# Point mutations in a minibinder against a hydrogenase expression/formation protein

The target, a hydrogenase expression/formation protein from Gammaproteobacteria: MSVLILGVGNILLTDEGIGVRTVEALQQQYHMPDGVELVDGGTAGMELMEIMANREHVILIDAINTGAAPGTLVTLEEEDVPALFRSRISPHQLGISDLLGVMTLTGELPRHFTLFGVVPYSMDTGVELTKAMKSKRDQLVVKVVSKLKIMGLKATERAEPADCLNYALRPDSAELYITRSLGRN

The starting design, a 77-residue minibinder: SEAMRLALIRFFRQQKVEADALMEGLIAVLLRLLKENPGPEHAEFQQDIADFMSAVLESLRGFQRMLDEKIAALENQ

Here is the predicted structure of the unmutated complex.
């Protein structure tokens, strides 16, 4: 089975980075079973279409604006994607919803698709999740592991946290390292 | 810090460029779909594509505005 766990978002806009931060936490805390790939998609654009289209199942993690209260968790499946795309829940979130819409029109959506979304508390400039969103990140980690288990796949908790993420699609993390290096003095 | 402020400005400016590139890529795909599906028997699909192109442009304008505001706030510090 080819399963992609994809986190997207901008880690320099506080809670908008929740998808990337969740994938980061998953990589740090778990060994993924064979056939499961963790990818830090960052703010990647058209590249996401290719990586998603070749999967049996895509699990996407992202900040989403449904108009609900901040911190509201949403789970959407492949049958919900046309309604999400048509409703245009967030006119200020260019990228993943637009890609999903194009993929619907081209017939290239993955066979199975799950979105774990959360309404952000903040999209201010900042390099860390809000404290409340860190709690939601932890809940999202549990949701992903539970989803894998339902699919008959077992992620194994690491004895010690890993320090790196090996599957960044774009080097948005490199820009953070550059920023930190400039501030060292 | 000054270094962090300048790095954030550079990053947000880069994001504006990348958003334009994404918009161009999405529009190019949608225009190809129109070209590949001509004629009145595809009218509903053609209208769906037109509606989606309008939504993409509206989303881009909002996103660019948000980035401009963040850059301006950083430049006024």
């Amino acid at each position: 089975m080819s399963v992609l766990i994809l986190g997207v978002g901008n880690i320099l806009l506080t809670d908008e980075g929740i998808g990337v931060r969740t994938v980061e936490a998953l990589q740090q805390q778990y060994h993924m079973p064979d056939g499961v790939e963790l990818v830090d998609g960052g703010t990647a654009g058209m590249e996401l279409m290719e990586i998603m289209a070749n999967r049996e199942h895509v699990i996407l993690i992202d900040a989403i604006n449904t108009g609900a209260a901040p911190g509201t968790l949403v789970t959407l499946e492949e049958e919900d994607v046309p309604a999400l795309f048509r409703s245009r829940i967030s006119p200020h979130q260019l990228g993943i919803s637009d890609l999903l819409g194009v993929m619907t029109l081209t017939g290239e959506l993955p066979r199975h698709f799950t979105l774990f979304g959360v309404v952000p508390y903040s999209m201010d400039t900042g390099v860390e999740l809000t404290k409340a969103m860190k709690s939601k990140r932890d809940q999202l980690v549990v949701k992903v592991v539970s989803k894998l288990k339902i699919m008959g796949l077992k992620a194994t908790e690491r004895a010690e946290p890993a320090d790196c993420l090996n599957y960044a699609l774009r080097p948005d993390s490199a820009e953070l390292y550059i920023t930190r290096s400039l501030g060292r003095n | 810090s000054e270094a962090m402020r300048l790095a954030l400005i550079r990053f947000f400016r880069q994001q504006k460029v990348e958003a334009d590139a994404l918009m161009e890529g999405l529009i190019a795909v949608l225009l190809r779909l129109l070209k590949e599906n001509p004629g009145p028997e595809h009218a509903e699909f053609q209208q769906d594509i037109a509606d989606f192109m309008s939504a993409v442009l509206e989303s881009l304008r909002g996103f660019q505005r948000m980035l401009d505001e963040k850059i301006a706030a950083l430049e006024n510090q």

The binder lays two helices across a largely nonpolar site. The target's Leu12, Leu13 and Thr125 form one end, Met46 and Leu94 the middle, and Val102 and Leu105 the other end. The target's Asn10, Asp98, Arg170 and Glu175 add polar and charged groups. All structures and binding effects described here are computed, and none was measured in an experiment.

## 1. A19P

From what the model says, A19P likely diminishes binding. Ala19, in the binder's first helix, only grazes the target's Leu94, and with proline there the binder cannot be placed reliably. Proline lacks the backbone amide hydrogen that a helix relies on, so it probably distorts this one. Ala19 stays.

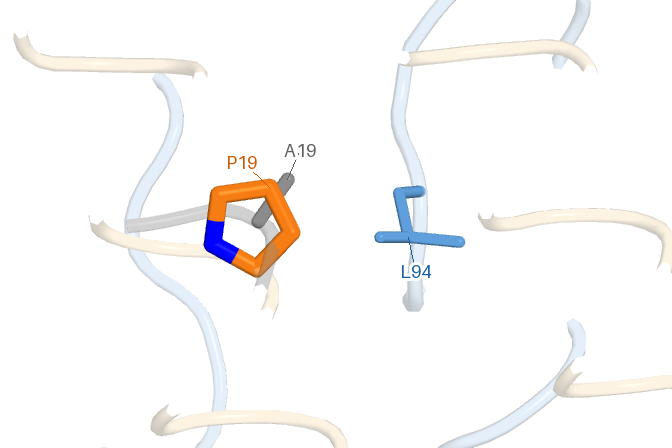
A19P is shown with the old side chain in gray, the new one in orange and the target's Leu94 in blue. Only one of the repeated predictions is pictured each time, with dashes for its possible hydrogen bonds; the text goes by what most predictions agree on, which may be fewer bonds.

## 2. V56R

The V56R mutant's predicted grip on the target is looser than before. Val56, in the second helix, rests against the target's Asp98. Arginine could in principle pair with that acid, but the mutant has no dependable binding pose. Its long, charged side chain may be too large for the space. Val56 is retained.

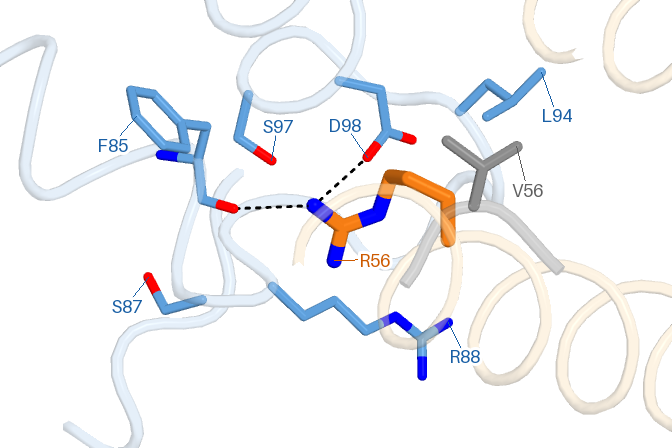
V56R is shown with target residues including Phe85, Arg88, Leu94 and Asp98.

## 3. M4V

Where M4V is made, the binder's computed affinity is preserved. Met4, near the start of the first helix, has no lasting contact with the target, whereas valine meets the target's Leu182. This peripheral contact seems to add little, and the mutation is not carried forward.

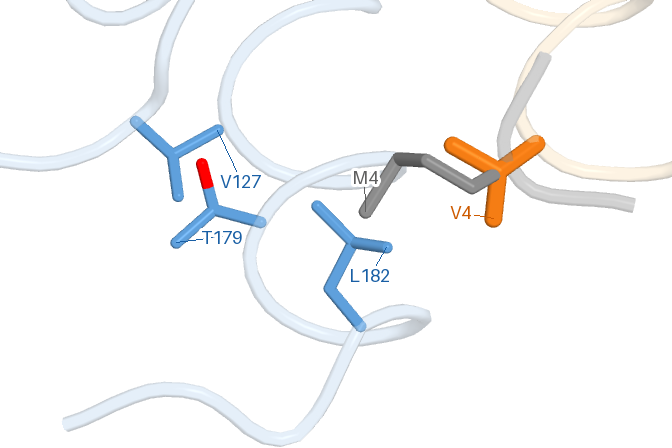
M4V is shown with the target's Val127, Thr179 and Leu182.

## 4. F11L

Versus the best design so far, the F11L mutant is predicted to be a much stronger binder. Phe11, in the first helix, lies against the target's Asn10, Leu12 and Glu175. Leucine gives up Asn10, keeps Leu12 and Glu175, and reaches the target's Leu176 and Thr179. Nearby, binder Arg10 gains a salt bridge to target Glu175, and binder Phe12 gains contact with target Leu12. Farther away, binder Val29 and Phe52 lose touch with target Val102 and Phe85, respectively.

Removing the rigid ring may let this part of the helix settle more closely against the target. F11L is carried forward.

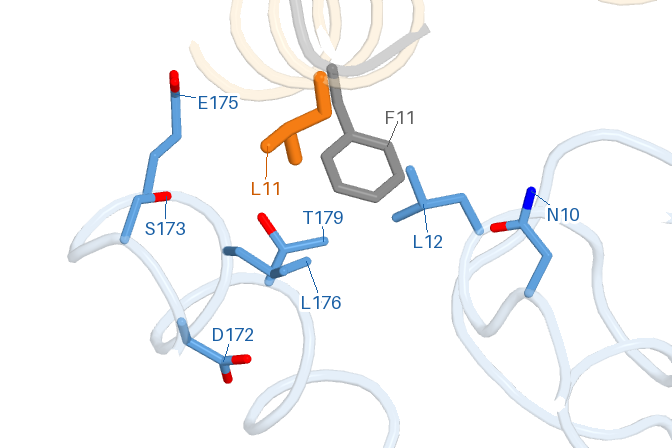
F11L is shown with target residues including Asn10, Leu12, Glu175, Leu176 and Thr179.

## 5. L22I

According to the model, L22I likely has no effect on binding. Leu22, in the first helix, contacts the target's Gly45, Met46 and Leu94, and isoleucine keeps all but Met46. The middle of the site appears to tolerate a differently branched nonpolar side chain of the same size. With nothing gained, Leu22 stays.

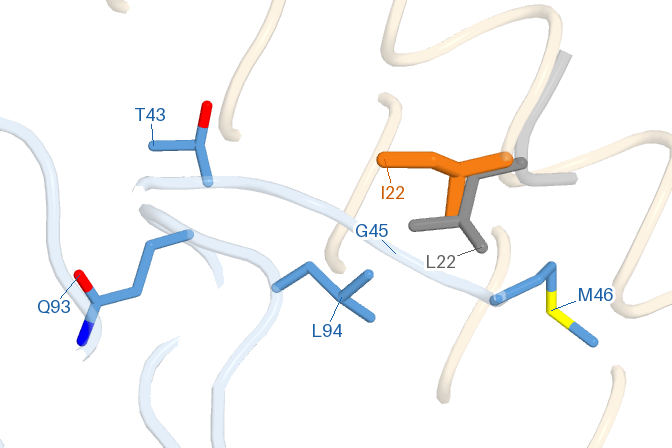
L22I is shown with target residues including Gly45, Met46 and Leu94.

## 6. F52W

The F52W mutant's modelled grip is no tighter or looser than before. Phe52, in the second helix, covers the target's Asp98, Gly101, Val102 and Leu105. Tryptophan trades Val102 for the target's Phe85, while binder Leu26 and Leu30 pick up target Leu99 and Val102, respectively. Either aromatic side chain seems able to cover this surface, and Phe52 is kept.

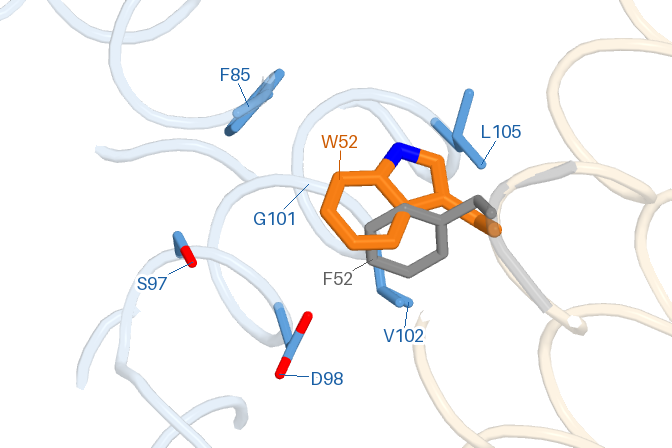
F52W is shown with target residues including Phe85, Asp98, Gly101, Val102 and Leu105.

## 7. R10L

With R10L, the binder's predicted affinity falls. Arg10, in the first helix, lies along the target's Glu175 and forms a salt bridge with it. Leucine makes no persistent contact, and the neighboring binder Leu11 loses target Leu176, although binder Leu26 gains target Leu99. The lost charge pair is the likeliest cause, since a shorter, neutral side chain has little to offer a carboxylate. Arg10 stays.

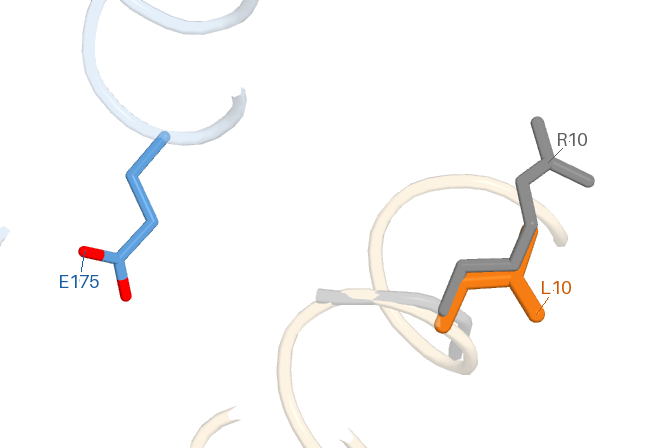
R10L is shown with the target's Glu175.

## 8. F12Y

Compared with the best design so far, the F12Y mutant is expected to be a far weaker binder. Phe12, in the first helix, nestles among the target's Leu12, Leu13 and Thr125, and tyrosine holds none of these contacts. New contacts from binder Leu26 to target Leu99 and from binder Phe63 to target Pro91 do not compensate.

Tyrosine adds only a hydroxyl, which suggests that this mostly nonpolar patch lacks either the room or a hydrogen-bond partner for it. The mutation is dropped.

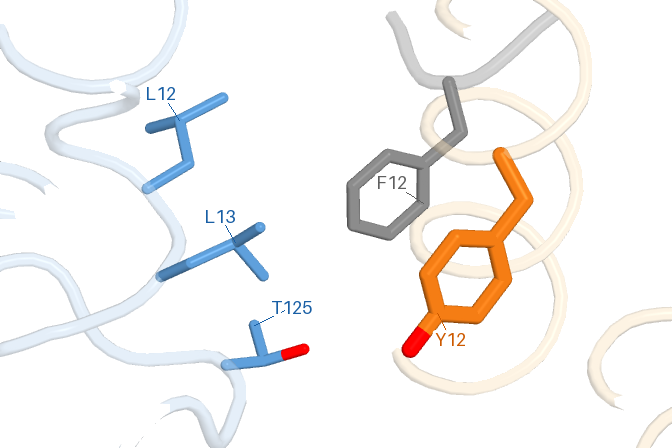
F12Y is shown with the target's Leu12, Leu13 and Thr125.

## 9. F63T

The model indicates that F63T likely enhances binding. In the best design so far, Phe63 of the second helix leans on the target's Gln93. Threonine instead forms a hydrogen bond to the backbone of the target's Leu94. Binder Leu22 and Leu26 both gain target Leu99, and target Asp98 now meets binder Leu26 in place of Val56.

The small polar side chain may help both by satisfying a backbone group and by letting the first helix sit closer. F63T is carried forward alongside F11L.

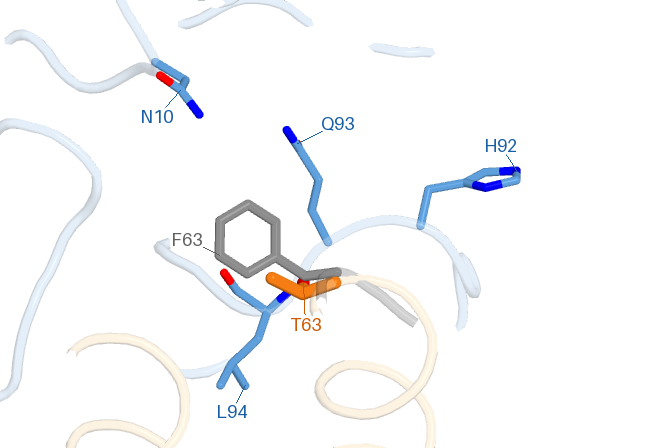
F63T is shown with the target's Asn10, His92, Gln93 and Leu94.

## 10. F12Y in the Thr63 background

The F12Y mutant's predicted grip, now with Thr63 present, is much looser than that of the best design so far. Where binder Phe12 sits firmly on the target's Leu12, Leu13 and Thr125, tyrosine only brushes the target's Asn10 and Leu13, and the binder shifts. Binder Leu11 loses target Glu175 and Thr179, and binder Gln15 loses its hydrogen bond to target Asn10. Binder Met4 moves onto the target's Thr125, Gly126 and Val127.

A large penalty in both backgrounds points to a local mismatch with the hydroxyl. Phe12 is retained.

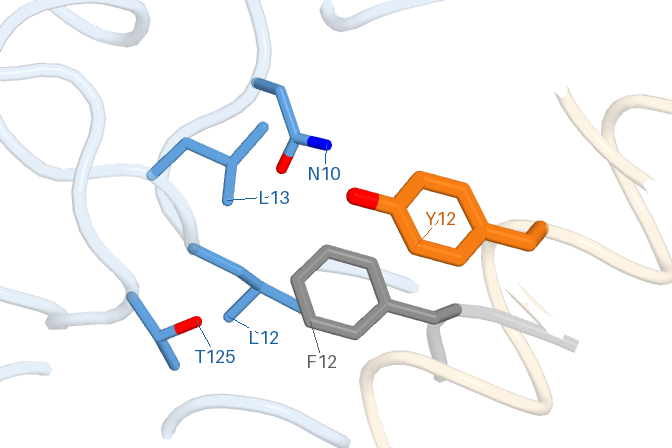
F12Y is shown with the target's Asn10, Leu12, Leu13 and Thr125.

## 11. L11D

Where L11D is made, the computed affinity holds steady. Binder Leu11 contacts the target's Leu12, Glu175, Leu176 and Thr179, while aspartate just skims Leu12. Binder Arg10 also loses its close packing against target Glu175, and the salt bridge from binder Glu18 to target Arg170 disappears.

These losses do not explain the unchanged outcome. The result does suggest that the benefit of F11L owes more to removing phenylalanine than to leucine's own contacts. Leu11 stays.

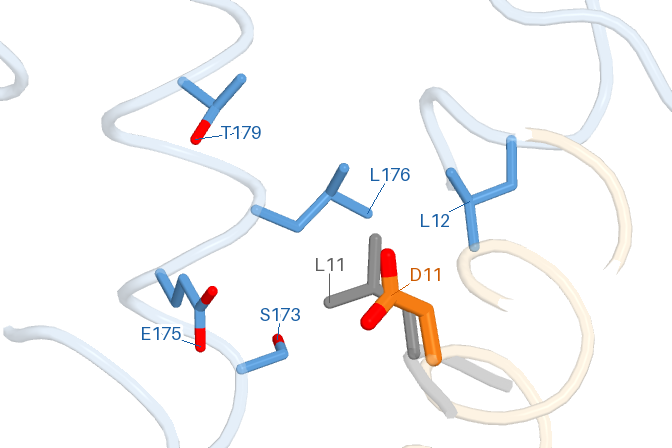
L11D is shown with target residues including Leu12, Glu175, Leu176 and Thr179.

## 12. A19W

Against the best design so far, the A19W mutant is predicted to be the weaker binder. Binder Ala19 scarcely reaches the target's Leu94, whereas tryptophan presses on both Leu94 and Gly95. Binder Leu22 and Ser59, however, lose their hold on Leu94, and binder Ala7 replaces Arg10 in packing against target Glu175.

The large ring probably crowds out its neighbors. Taken with A19P, this suggests that the position suits a small residue that favors a helix, and Ala19 is kept.

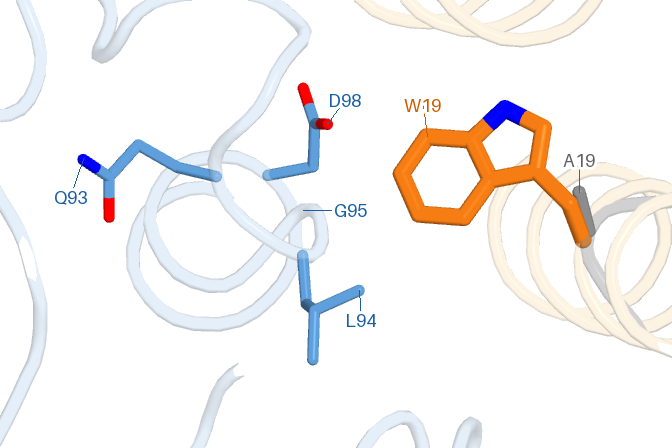
A19W is shown with the target's Gln93, Leu94, Gly95 and Asp98.

## 13. L33F

By the model's account, L33F likely weakens binding. Leu33, late in the first helix, fits against the target's Leu105 and Thr106, but phenylalanine makes only glancing contact with Leu105. Binder Ile49 and Met53 gain target Leu105, and Met53 also gains target Val102. In the middle of the site, binder Leu22 loses target Leu94 and Leu99, and binder Leu26 loses target Met46.

A poorly fitting ring at this end may therefore disturb the central packing. The mutation is not adopted.

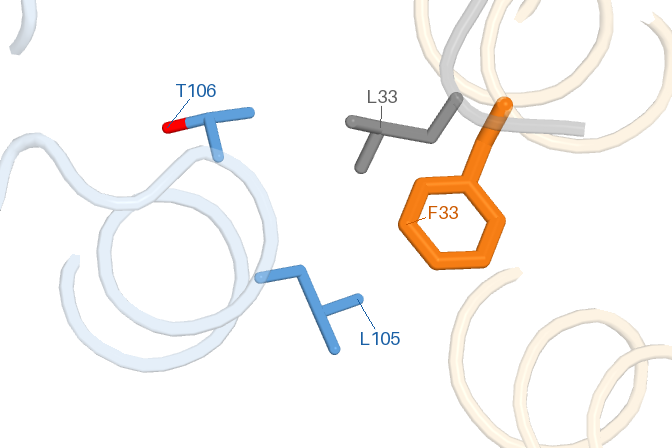
L33F is shown with the target's Leu105 and Thr106.

## 14. K70M

The K70M mutant's computed grip is far looser than before. Lys70, in the second helix, lies against the target's Leu13 and donates a hydrogen bond to the backbone of the target's Met123. With methionine, no trustworthy pose emerges. Methionine resembles lysine's nonpolar stem but lacks its amine, so the hydrogen bond or the positive charge probably helps secure this end of the binder. Lys70 stays.

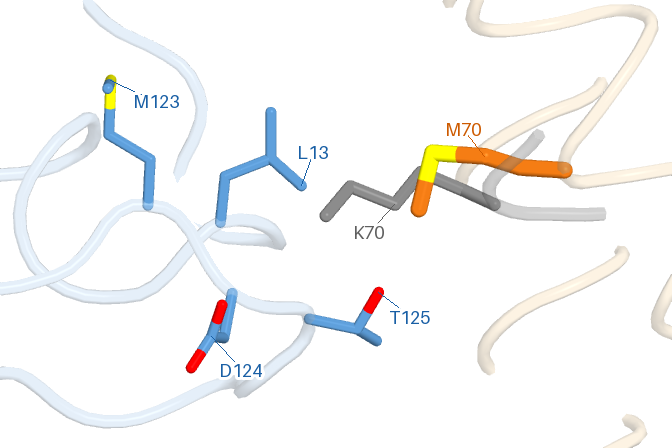
The K70M mutant is laid onto the earlier design's pose, beside the target's Leu13, Met123, Asp124 and Thr125.

## 15. I49Q

With I49Q, the binder's predicted affinity drops sharply. Ile49, in the second helix, is only in marginal contact with the target's Leu105. Glutamine has no stable target contact, and the binder takes a different pose. So faint a contact does not account for so large a loss. Isoleucine may instead help hold the binder's helices together, a role that a polar amide would fill poorly. Ile49 is retained.

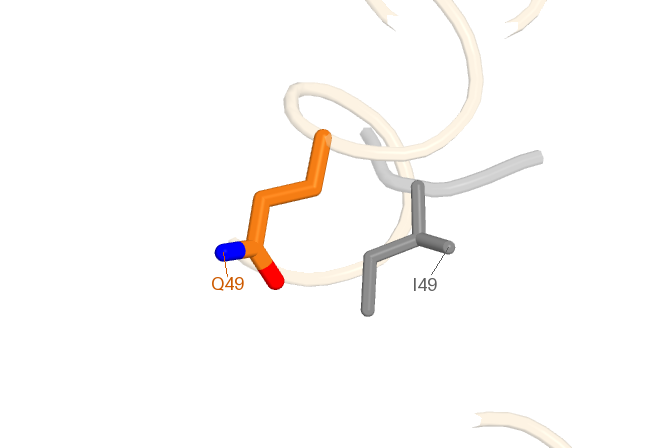
I49Q is shown with the old binder laid onto the new pose, where no target residue is near enough to draw.

## The best design overall

The best design carries F11L and F63T. It is predicted to bind far more strongly than the starting design, and its interface is modelled with confidence.

Its sequence: SEAMRLALIRLFRQQKVEADALMEGLIAVLLRLLKENPGPEHAEFQQDIADFMSAVLESLRGTQRMLDEKIAALENQ

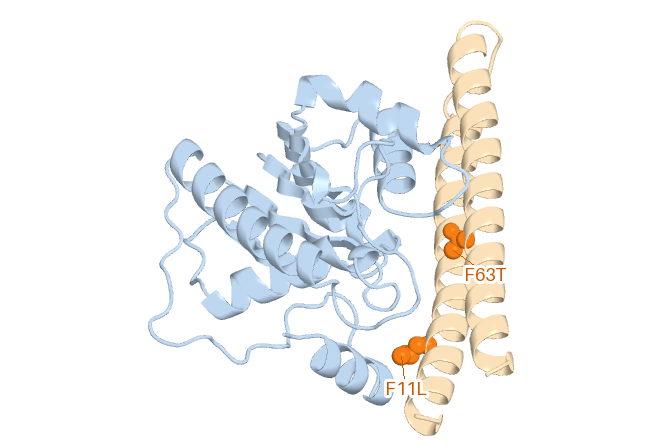
The whole final complex is shown with the target in pale blue, the binder in pale orange and the side chains introduced by F11L and F63T as orange spheres.

## What this target wants from a binder

The predictions favor a nonpolar binding face supported by specific polar contacts. At one end, they favor binder Phe12 on the target's Leu12, Leu13 and Thr125, binder Lys70 reaching the backbone of target Met123, and binder Arg10 paired with target Glu175. Binder Gln15 and Glu18 make further polar links, to target Asn10 and Arg170, though neither is tested by mutation.

Across the rest of the site, binder Leu22, Leu26, Leu33 and Phe52 cover the target's Met46 and the stretch from Leu94 to Thr106. Isoleucine is tolerated at binder position 22 and tryptophan at 52. Smaller side chains are favored over phenylalanine at 11, where leucine and aspartate fare alike, and at 63, where threonine can bond to the backbone of target Leu94.

The predictions weigh most heavily against tyrosine at binder position 12, methionine at 70 and glutamine at 49. They also disfavor replacing Arg10 with leucine, putting proline or tryptophan at 19, and introducing phenylalanine at 33 or arginine at 56.